# A minibinder against diaminopimelate epimerase

The target was diaminopimelate epimerase from Pseudomonadota.

Target sequence: MKLKFSKMHGLGNDFMVIDGVRQTVSLTPEQIRLLGNRQLGIGFDQLLLVEPAREAGHDFRYRIFNNDGGEVEQCGNGARCFAKFVRDQGLTGKSRIEVETRAA

Starting binder sequence: SRLSPKEMALALLLTLEAEPEDDGPWSSDDFSEHLKTMAGNLMAMMREDPDASEDLLEEGEAAKEDFFKTGDSSALKAFLKKVLA

Here is the predicted structure of the unmutated complex.
Amino acid sequence: MKLKFSKMHGLGNDFMVIDGVRQTVSLTPEQIRLLGNRQLGIGFDQLLLVEPAREAGHDFRYRIFNNDGGEVEQCGNGARCFAKFVRDQGLTGKSRIEVETRAA
Amino acid sequence: SRLSPKEMALALLLTLEAEPEDDGPWSSDDFSEHLKTMAGNLMAMMREDPDASEDLLEEGEAAKEDFFKTGDSSALKAFLKKVLA
Repeated sequence: MKLKFSKMHGLGNDFMVIDGVRQTVSLTPEQIRLLGNRQLGIGFDQLLLVEPAREAGHDFRYRIFNNDGGEVEQCGNGARCFAKFVRDQGLTGKSRIEVETRAA
Repeated sequence: SRLSPKEMALALLLTLEAEPEDDGPWSSDDFSEHLKTMAGNLMAMMREDPDASEDLLEEGEAAKEDFFKTGDSSALKAFLKKVLA
């Protein structure tokens, strides 16, 4: 089964957004770097991976990776893209989503 | 910014295993043309590689042409896995 993804924009940045709730996703930093290359891969500033929350009281978590493959802290554009993606894909009916983020 | 033949092969394999959602910015034609460009670039790089076998180059060219003509990536994926082995 192919990996489904969406391309999304937020204030001048673009994202490769992946539903990691309905898909099994396993990407290494090297694979993320290669996918992020605009000429030789998908092309993105950041990859946004949506996952189930690990802790009670949260609906989802998201992880962000730069196009060099490195995981980074959440950002405002990522949060907006995440919220839109979660609602558009029907992952929640809530108006307010409790989000777990990577501490760093 | 220059990838090795193995890195380009992996990038192409990963991209061939990906599919854009229907309402994204990429049309299926644009994505298909991008994949064809990637395959062409890989074969151009491999032709310049002094260690590339002539049999492997012939296989890759045939797999690329089959993908260009039919849109079926099966032979191309098999070729890429050989490059990565």

Nothing was measured; all structures and outcomes here were computed predictions.

## The first helix and adjoining strand

The first variant carried p.Leu14Lys in the binder's first helix, where the leucine had rested against target Gln31 and Leu35. It was predicted to rank below the starting design as a binder and was dropped. Lysine reached the same residues, but its charge probably suited this partly nonpolar patch less well.

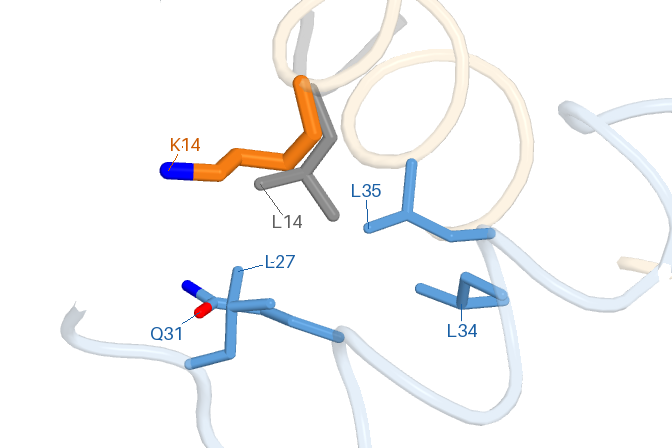
Binder p.Leu14Lys, with the old side chain in gray, the new one in orange, and target Leu27, Gln31, Leu34 and Leu35 in blue. Dashes in these pictures mark polar contacts in a single prediction; only those that persist from model to model count as bonds in the text.

Next, p.Leu3Val changed a binder loop residue touching target Leu34 and Leu40, and p.Ala18Glu a strand residue touching target Phe5. The modelled complex was less stable, so neither was kept. Binder Val3 retained only target Leu40, while the glutamate lay among target Leu3, Phe5 and Ile42. Either lost packing or a charge in nonpolar surroundings could have been responsible.

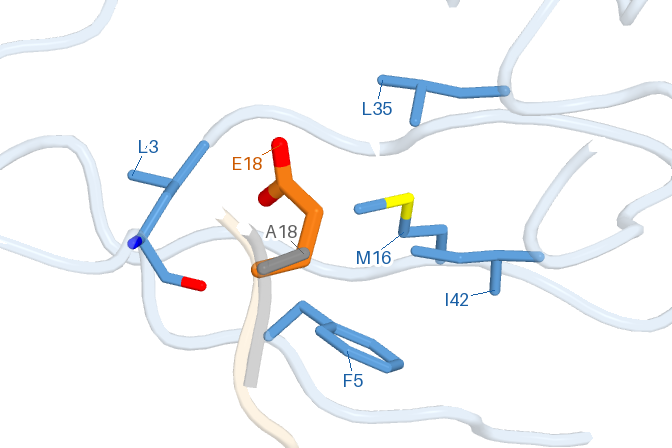
Binder p.Ala18Glu among target Leu3, Phe5 and Ile42.

The pair p.Glu17Pro and p.Glu19Gln altered two residues whose backbones hydrogen-bonded to target Leu3. Binder Glu19 also bonded to the backbone of target Phe5, touched target Lys2 and formed a salt bridge with target Lys4. According to the model, the pair likely diminished binding greatly, and it was discarded. No reliable pose emerged. Proline lacks an amide hydrogen and restricts the backbone, so it may have disturbed the pairing, though the lost charge at position 19 could also have mattered.

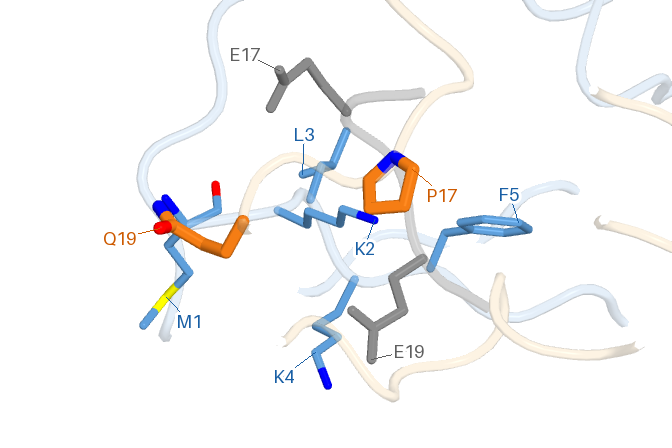
Binder p.Glu17Pro and p.Glu19Gln, laid onto the earlier pose beside target Met1 to Phe5.

Another variant combined p.Glu7Val and p.Ala18Arg. Binder Glu7, in the first helix, had formed a salt bridge with target Arg33 near target Glu30, and the alanine had touched target Phe5. Predicted affinity stood far below that of the starting design, which was retained. The binder could not be placed with confidence. Arginine facing nonpolar residues was a plausible cause, but its effect was not isolated.

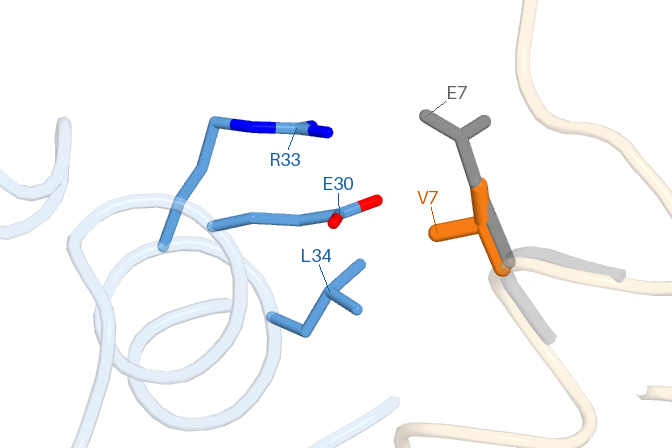
Binder p.Glu7Val, laid onto the earlier pose near target Glu30, Arg33 and Leu34.

The substitutions p.Leu14Phe and p.Glu17Val replaced the leucine against target Gln31 and Leu35 and the glutamate paired with the backbone of target Leu3. With both, the binder was predicted to rank far below the starting design, and they were set aside. The pose was too uncertain to read. Either phenylalanine's bulk or valine's poor fit to a helix might have displaced the neighboring strand.

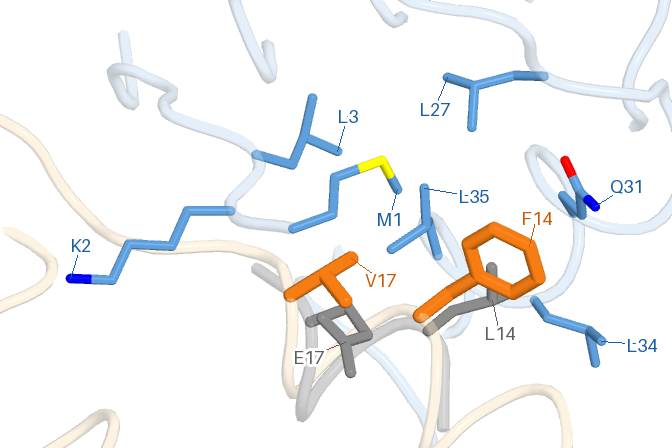
Binder p.Leu14Phe and p.Glu17Val with target Lys2, Leu3, Gln31 and Leu35.

The same p.Leu14Phe was then paired with p.Ala18Ile, at the alanine beside target Phe5. The computed complex was about as stable as before, and the starting design stayed. The phenylalanine added target Leu27 and the isoleucine added target Leu3, while binder Glu7 lost its salt bridge. Phenylalanine was thus tolerable here, which cast suspicion on the valine in the previous variant.

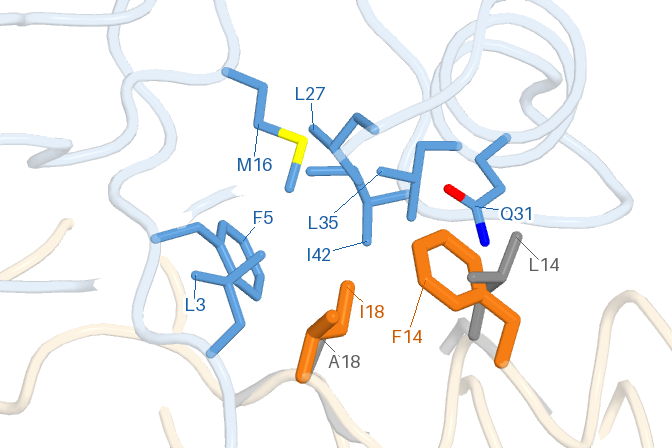
Binder p.Leu14Phe and p.Ala18Ile with target Leu3, Phe5, Leu27, Gln31 and Leu35.

On its own, p.Glu17Lys reversed the charge of the residue hydrogen-bonded to target Leu3. The model suggested little effect on binding, and it was not adopted. The backbone bond survived, so this position probably depended more on backbone shape than on charge; lysine, like glutamate, sits comfortably in a helix.

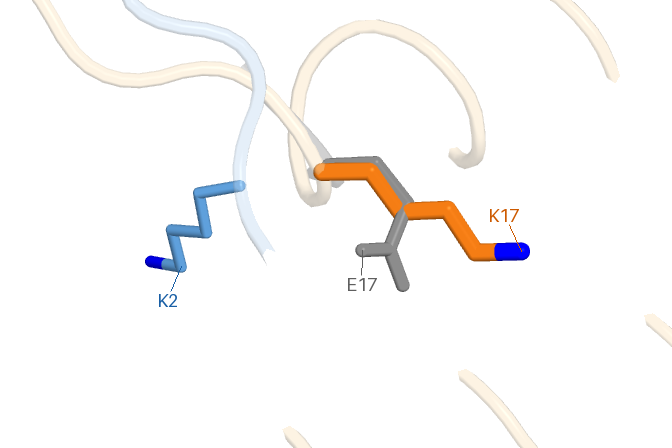
Binder p.Glu17Lys beside target Lys2.

## The central loop and both flanking helices

The substitution p.Glu21Asn came with p.Ala44Arg. Binder Glu21, in the loop after the strand, had touched target Phe5 and Ser6 and paired with the former's backbone; Ala44, in the binder's second helix, had no lasting contact. Predicted affinity stood above that of the starting design, making this the best design so far, and both substitutions were carried forward. Asparagine kept the pairing and added hydrogen bonds to target Ser6 and the backbone of target Phe5, while binder Asp23 bonded to target Gln89. The arginine made no lasting contact in this structure, so the short amide offered the likelier explanation, although neither change was tested alone.

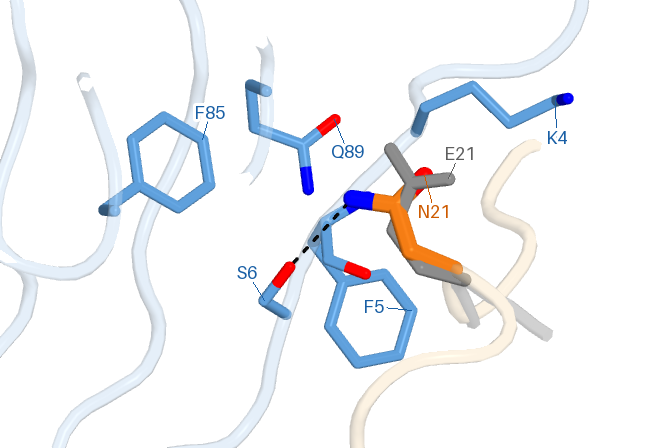
Binder p.Glu21Asn with target Lys4, Phe5, Ser6 and Gln89.

In the first helix, p.Met8His replaced a methionine lying against target Leu40. The variant was predicted to rank alongside the best design so far and was not kept. Histidine met the same leucine, suggesting that a ring could serve this contact as well as a flexible chain.

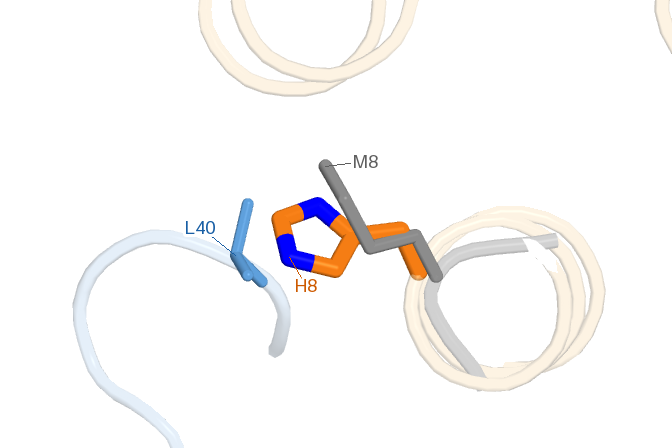
Binder p.Met8His beside target Leu40.

Next came p.Leu16Tyr, at a first-helix residue grazing target Lys2, and p.Phe31Gln, at a second-helix residue resting on target Phe5. The complex was expected to be about as stable as before, and neither was retained. Tyrosine settled against target Lys2, glutamine only brushed target Phe5 and Ile42, and binder Glu19 lost its salt bridge. New first-helix packing on target Leu34 and Leu40 may have offset the losses.

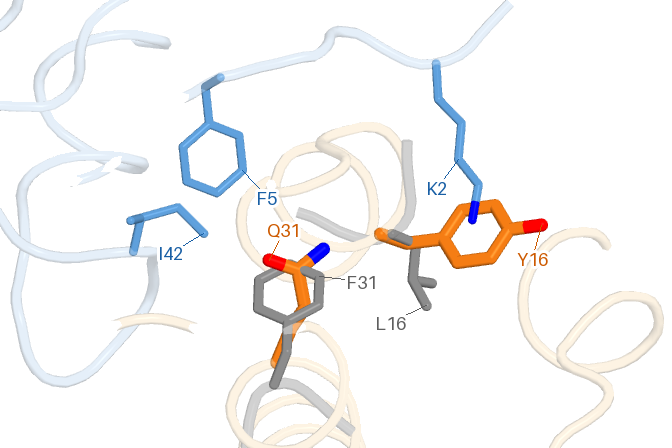
Binder p.Leu16Tyr and p.Phe31Gln with target Lys2, Phe5 and Ile42.

The pair p.Leu10Asp and p.Pro20Lys changed a first-helix contact with target Leu34 and a strand contact with target Phe5. By the model's account, it likely weakened binding severely, and it was dropped. No dependable arrangement of the complex was found. Both substitutions put charges where nonpolar side chains had met, and either might have been costly.

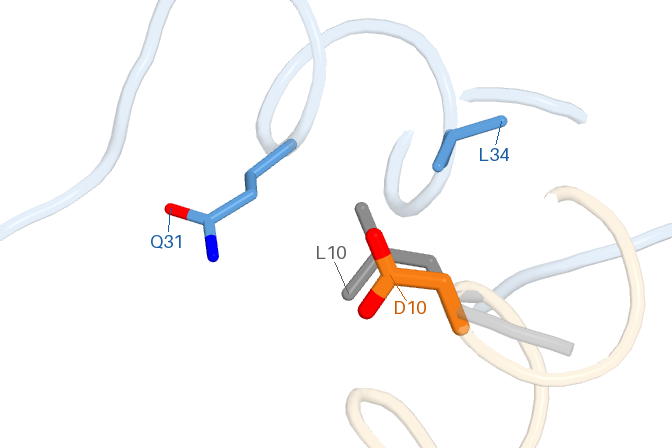
Binder p.Leu10Asp near target Gln31 and Leu34.

Another variant joined p.Glu7Gln, at the salt bridge to target Arg33, with p.Ala18Phe, beside target Phe5. Computed affinity stood roughly level with that of the best design so far, which remained in place. The ring reached target Leu3, Phe5, Met16 and Leu35, while glutamine lost the bridge and only skimmed target Leu34. A large residue evidently fitted at position 18, but its wider contacts brought the pair no net gain.

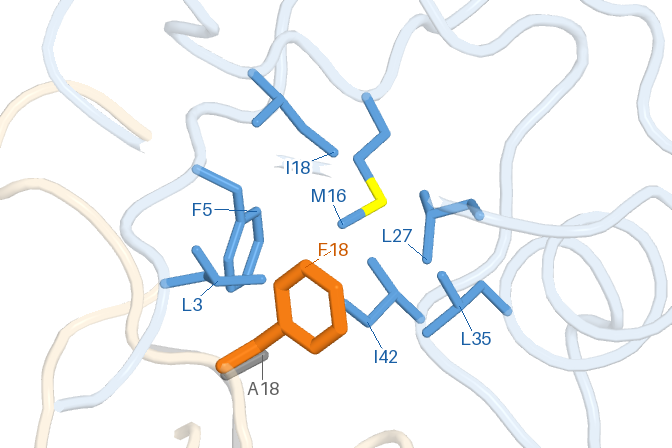
Binder p.Ala18Phe among target Leu3, Phe5, Met16 and Leu35.

The substitutions p.Leu10Phe and p.Glu19Val replaced the leucine on target Leu34 and the strand glutamate lying against target Lys2 and Lys4. This binder was predicted to rank far below the best design so far and was discarded. Phenylalanine added target Gln31; valine kept the backbone bonds but lost target Lys4 and its salt bridge. Binder Lys77 also came near target Lys2. Removing an acid from among these lysines may have hurt, though the bulkier residue at position 10 could have contributed.

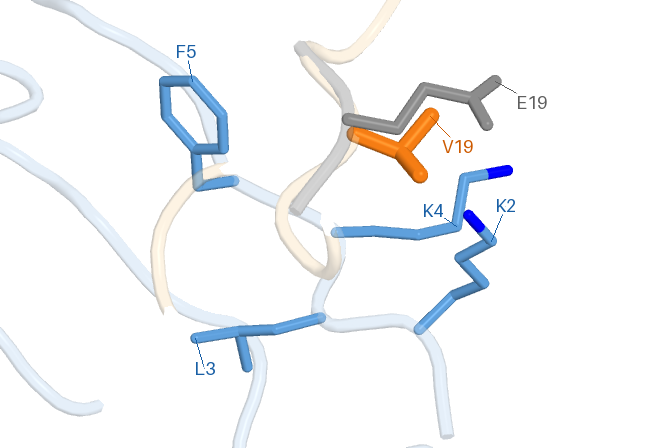
Binder p.Glu19Val beside target Lys2, Leu3, Lys4 and Phe5.

In the central loop, p.Trp26Arg replaced a tryptophan leaning on target Lys7. The modelled complex became less stable, so tryptophan stayed. Arginine found no steady partner, binder Pro25 lost target Lys7, and binder Phe31 lost target Phe5. The large ring probably helped hold its neighbors against the target.

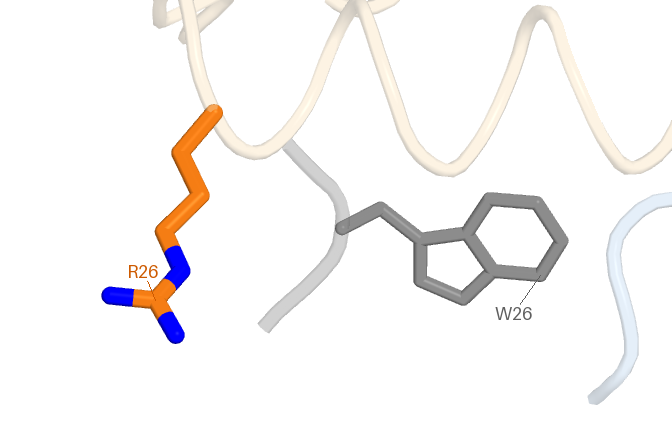
Binder p.Trp26Arg, with the old binder laid onto the new pose.

One residue earlier, p.Pro25Ala replaced a proline that also leaned on target Lys7. The model indicated that this likely enhanced binding, and the variant became the best design so far. Alanine formed a backbone-to-backbone hydrogen bond with target Lys7, plausibly because removing the proline ring freed an amide and relaxed the loop. Farther away, binder Ala11 met target Leu34 and Leu40, and binder Thr15 bonded to the backbone of target Leu40.

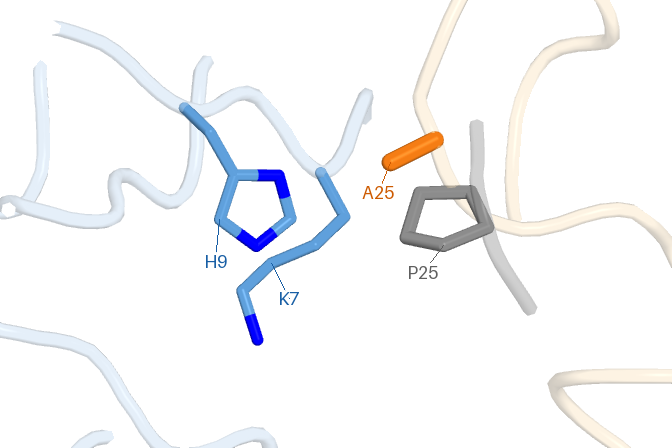
Binder p.Pro25Ala with target Lys7 and His9.

## The nonpolar face and its rim

In the second helix, p.Leu42Phe enlarged a residue touching target Leu40. The binder was predicted to rank alongside the best design so far, and leucine was retained. The ring met the same target residue and no other, so its extra bulk apparently added little.

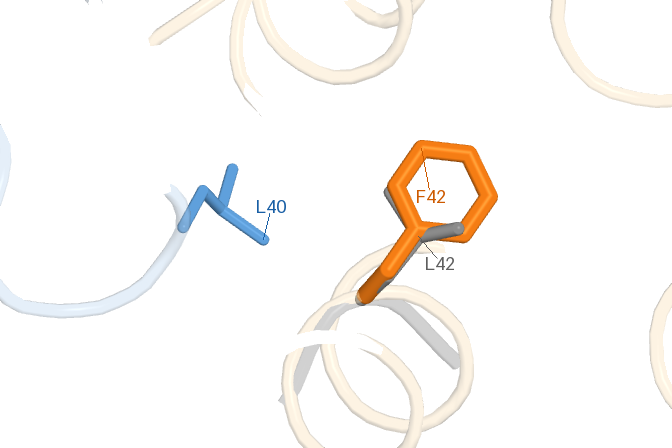
Binder p.Leu42Phe beside target Leu40.

The single substitution p.Ala18Leu revisited the strand alanine on target Phe5. The complex was computed to be less stable, and alanine stayed. Leucine touched target Leu3, Phe5, Met16 and Ile42, but binder Thr15 lost its hold on target Leu40 and Gly41, and binder Ala11 left target Leu34. Since isoleucine and phenylalanine had been tolerated in earlier pairs, size alone was an unlikely cause; in this design, leucine may have gained local packing by unseating the first helix.

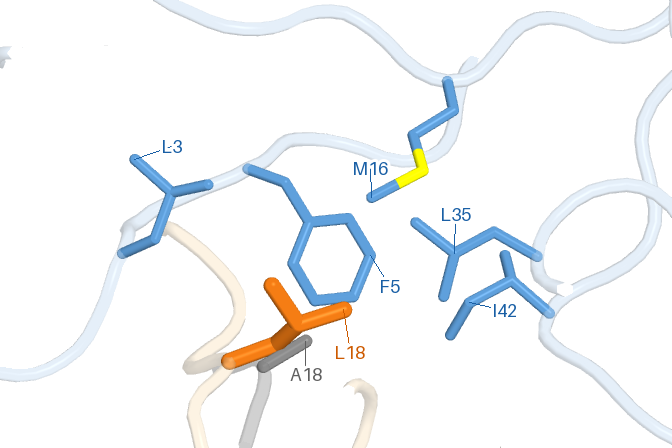
Binder p.Ala18Leu among target Leu3, Phe5, Met16 and Ile42.

Tested alone, p.Glu7Gln neutralized the glutamate near target Glu30 and Arg33. Predicted affinity stood about level with that of the best design so far, and the change was not taken up. Glutamine only grazed those residues and target Leu34. Losing an attraction and a repulsion together may have left the balance unchanged.

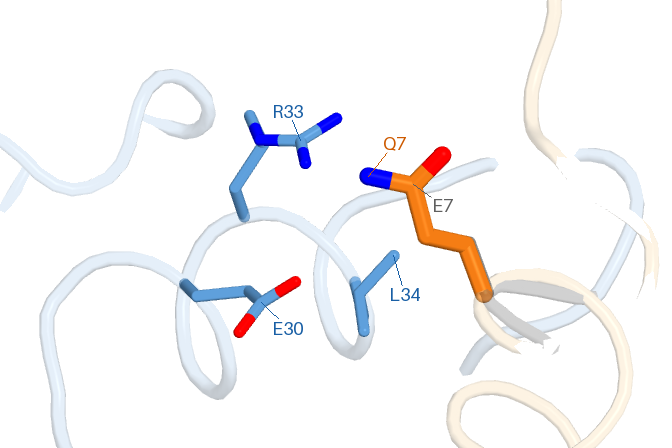
Binder p.Glu7Gln near target Glu30, Arg33 and Leu34.

The substitution p.Phe31Tyr added a hydroxyl to the second-helix ring lying on target Phe5 and Ile42. Going by the model, it likely had no appreciable effect on binding, and it was not kept. Tyrosine held both contacts, suggesting that the ring did the packing and the hydroxyl was merely accommodated.

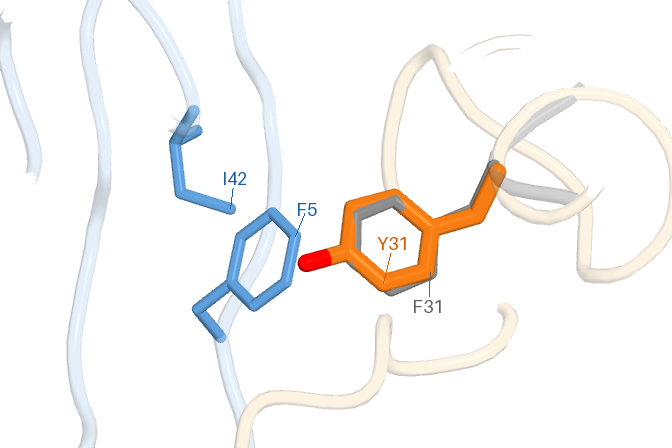
Binder p.Phe31Tyr with target Phe5 and Ile42.

## The interface as a whole

The best design overall carried p.Glu21Asn, p.Pro25Ala and p.Ala44Arg. It was predicted to rank far above the starting design, with a confidently modelled interface in which binder Arg44 now hydrogen-bonded to target Gln39.

Final binder sequence: SRLSPKEMALALLLTLEAEPNDDGAWSSDDFSEHLKTMAGNLMRMMREDPDASEDLLEEGEAAKEDFFKTGDSSALKAFLKKVLA

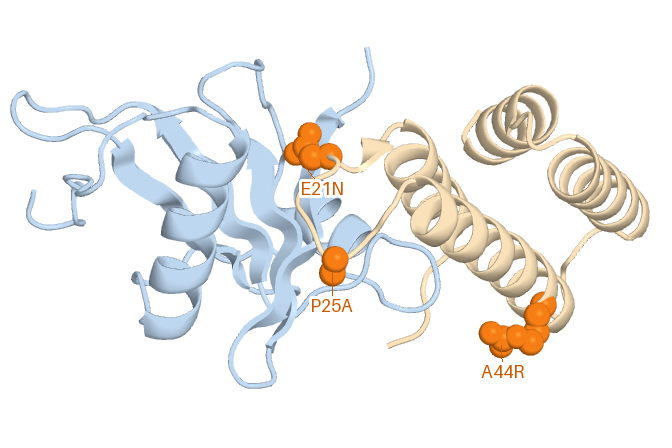
The final complex, with the target in pale blue, the binder in pale orange, and side chains that differ from the start as orange spheres.

The predictions favored a binder that paired its backbone with target Leu3, Phe5 and Lys7, through binder positions 17, 19, 21 and 25. Both improved variants added hydrogen bonds along this edge. The preferred side chains were a helix-compatible residue of either charge at 17, glutamate at 19 facing the target's lysines, a short amide at 21, and alanine rather than proline at 25.

They also favored nonpolar cover for target Phe5, Leu34, Leu35, Leu40 and Ile42. On the binder, that meant leucines at 10 and 14, alanine at 18 and tryptophan at 26, supported by Ala11, Thr15, Pro20 and Met38. Binder positions 7, 8, 31 and 42 were more forgiving.

The clearest things to avoid in the binder were lysine at 14, leucine at 18 and arginine at 26, each predicted to weaken binding on its own. Paired substitutions also cautioned against charge at 10, 18 or 20, proline or valine at 17, and loss of the acid at 19. Larger nonpolar side chains often touched more of the target, but no variant carrying one improved predicted binding.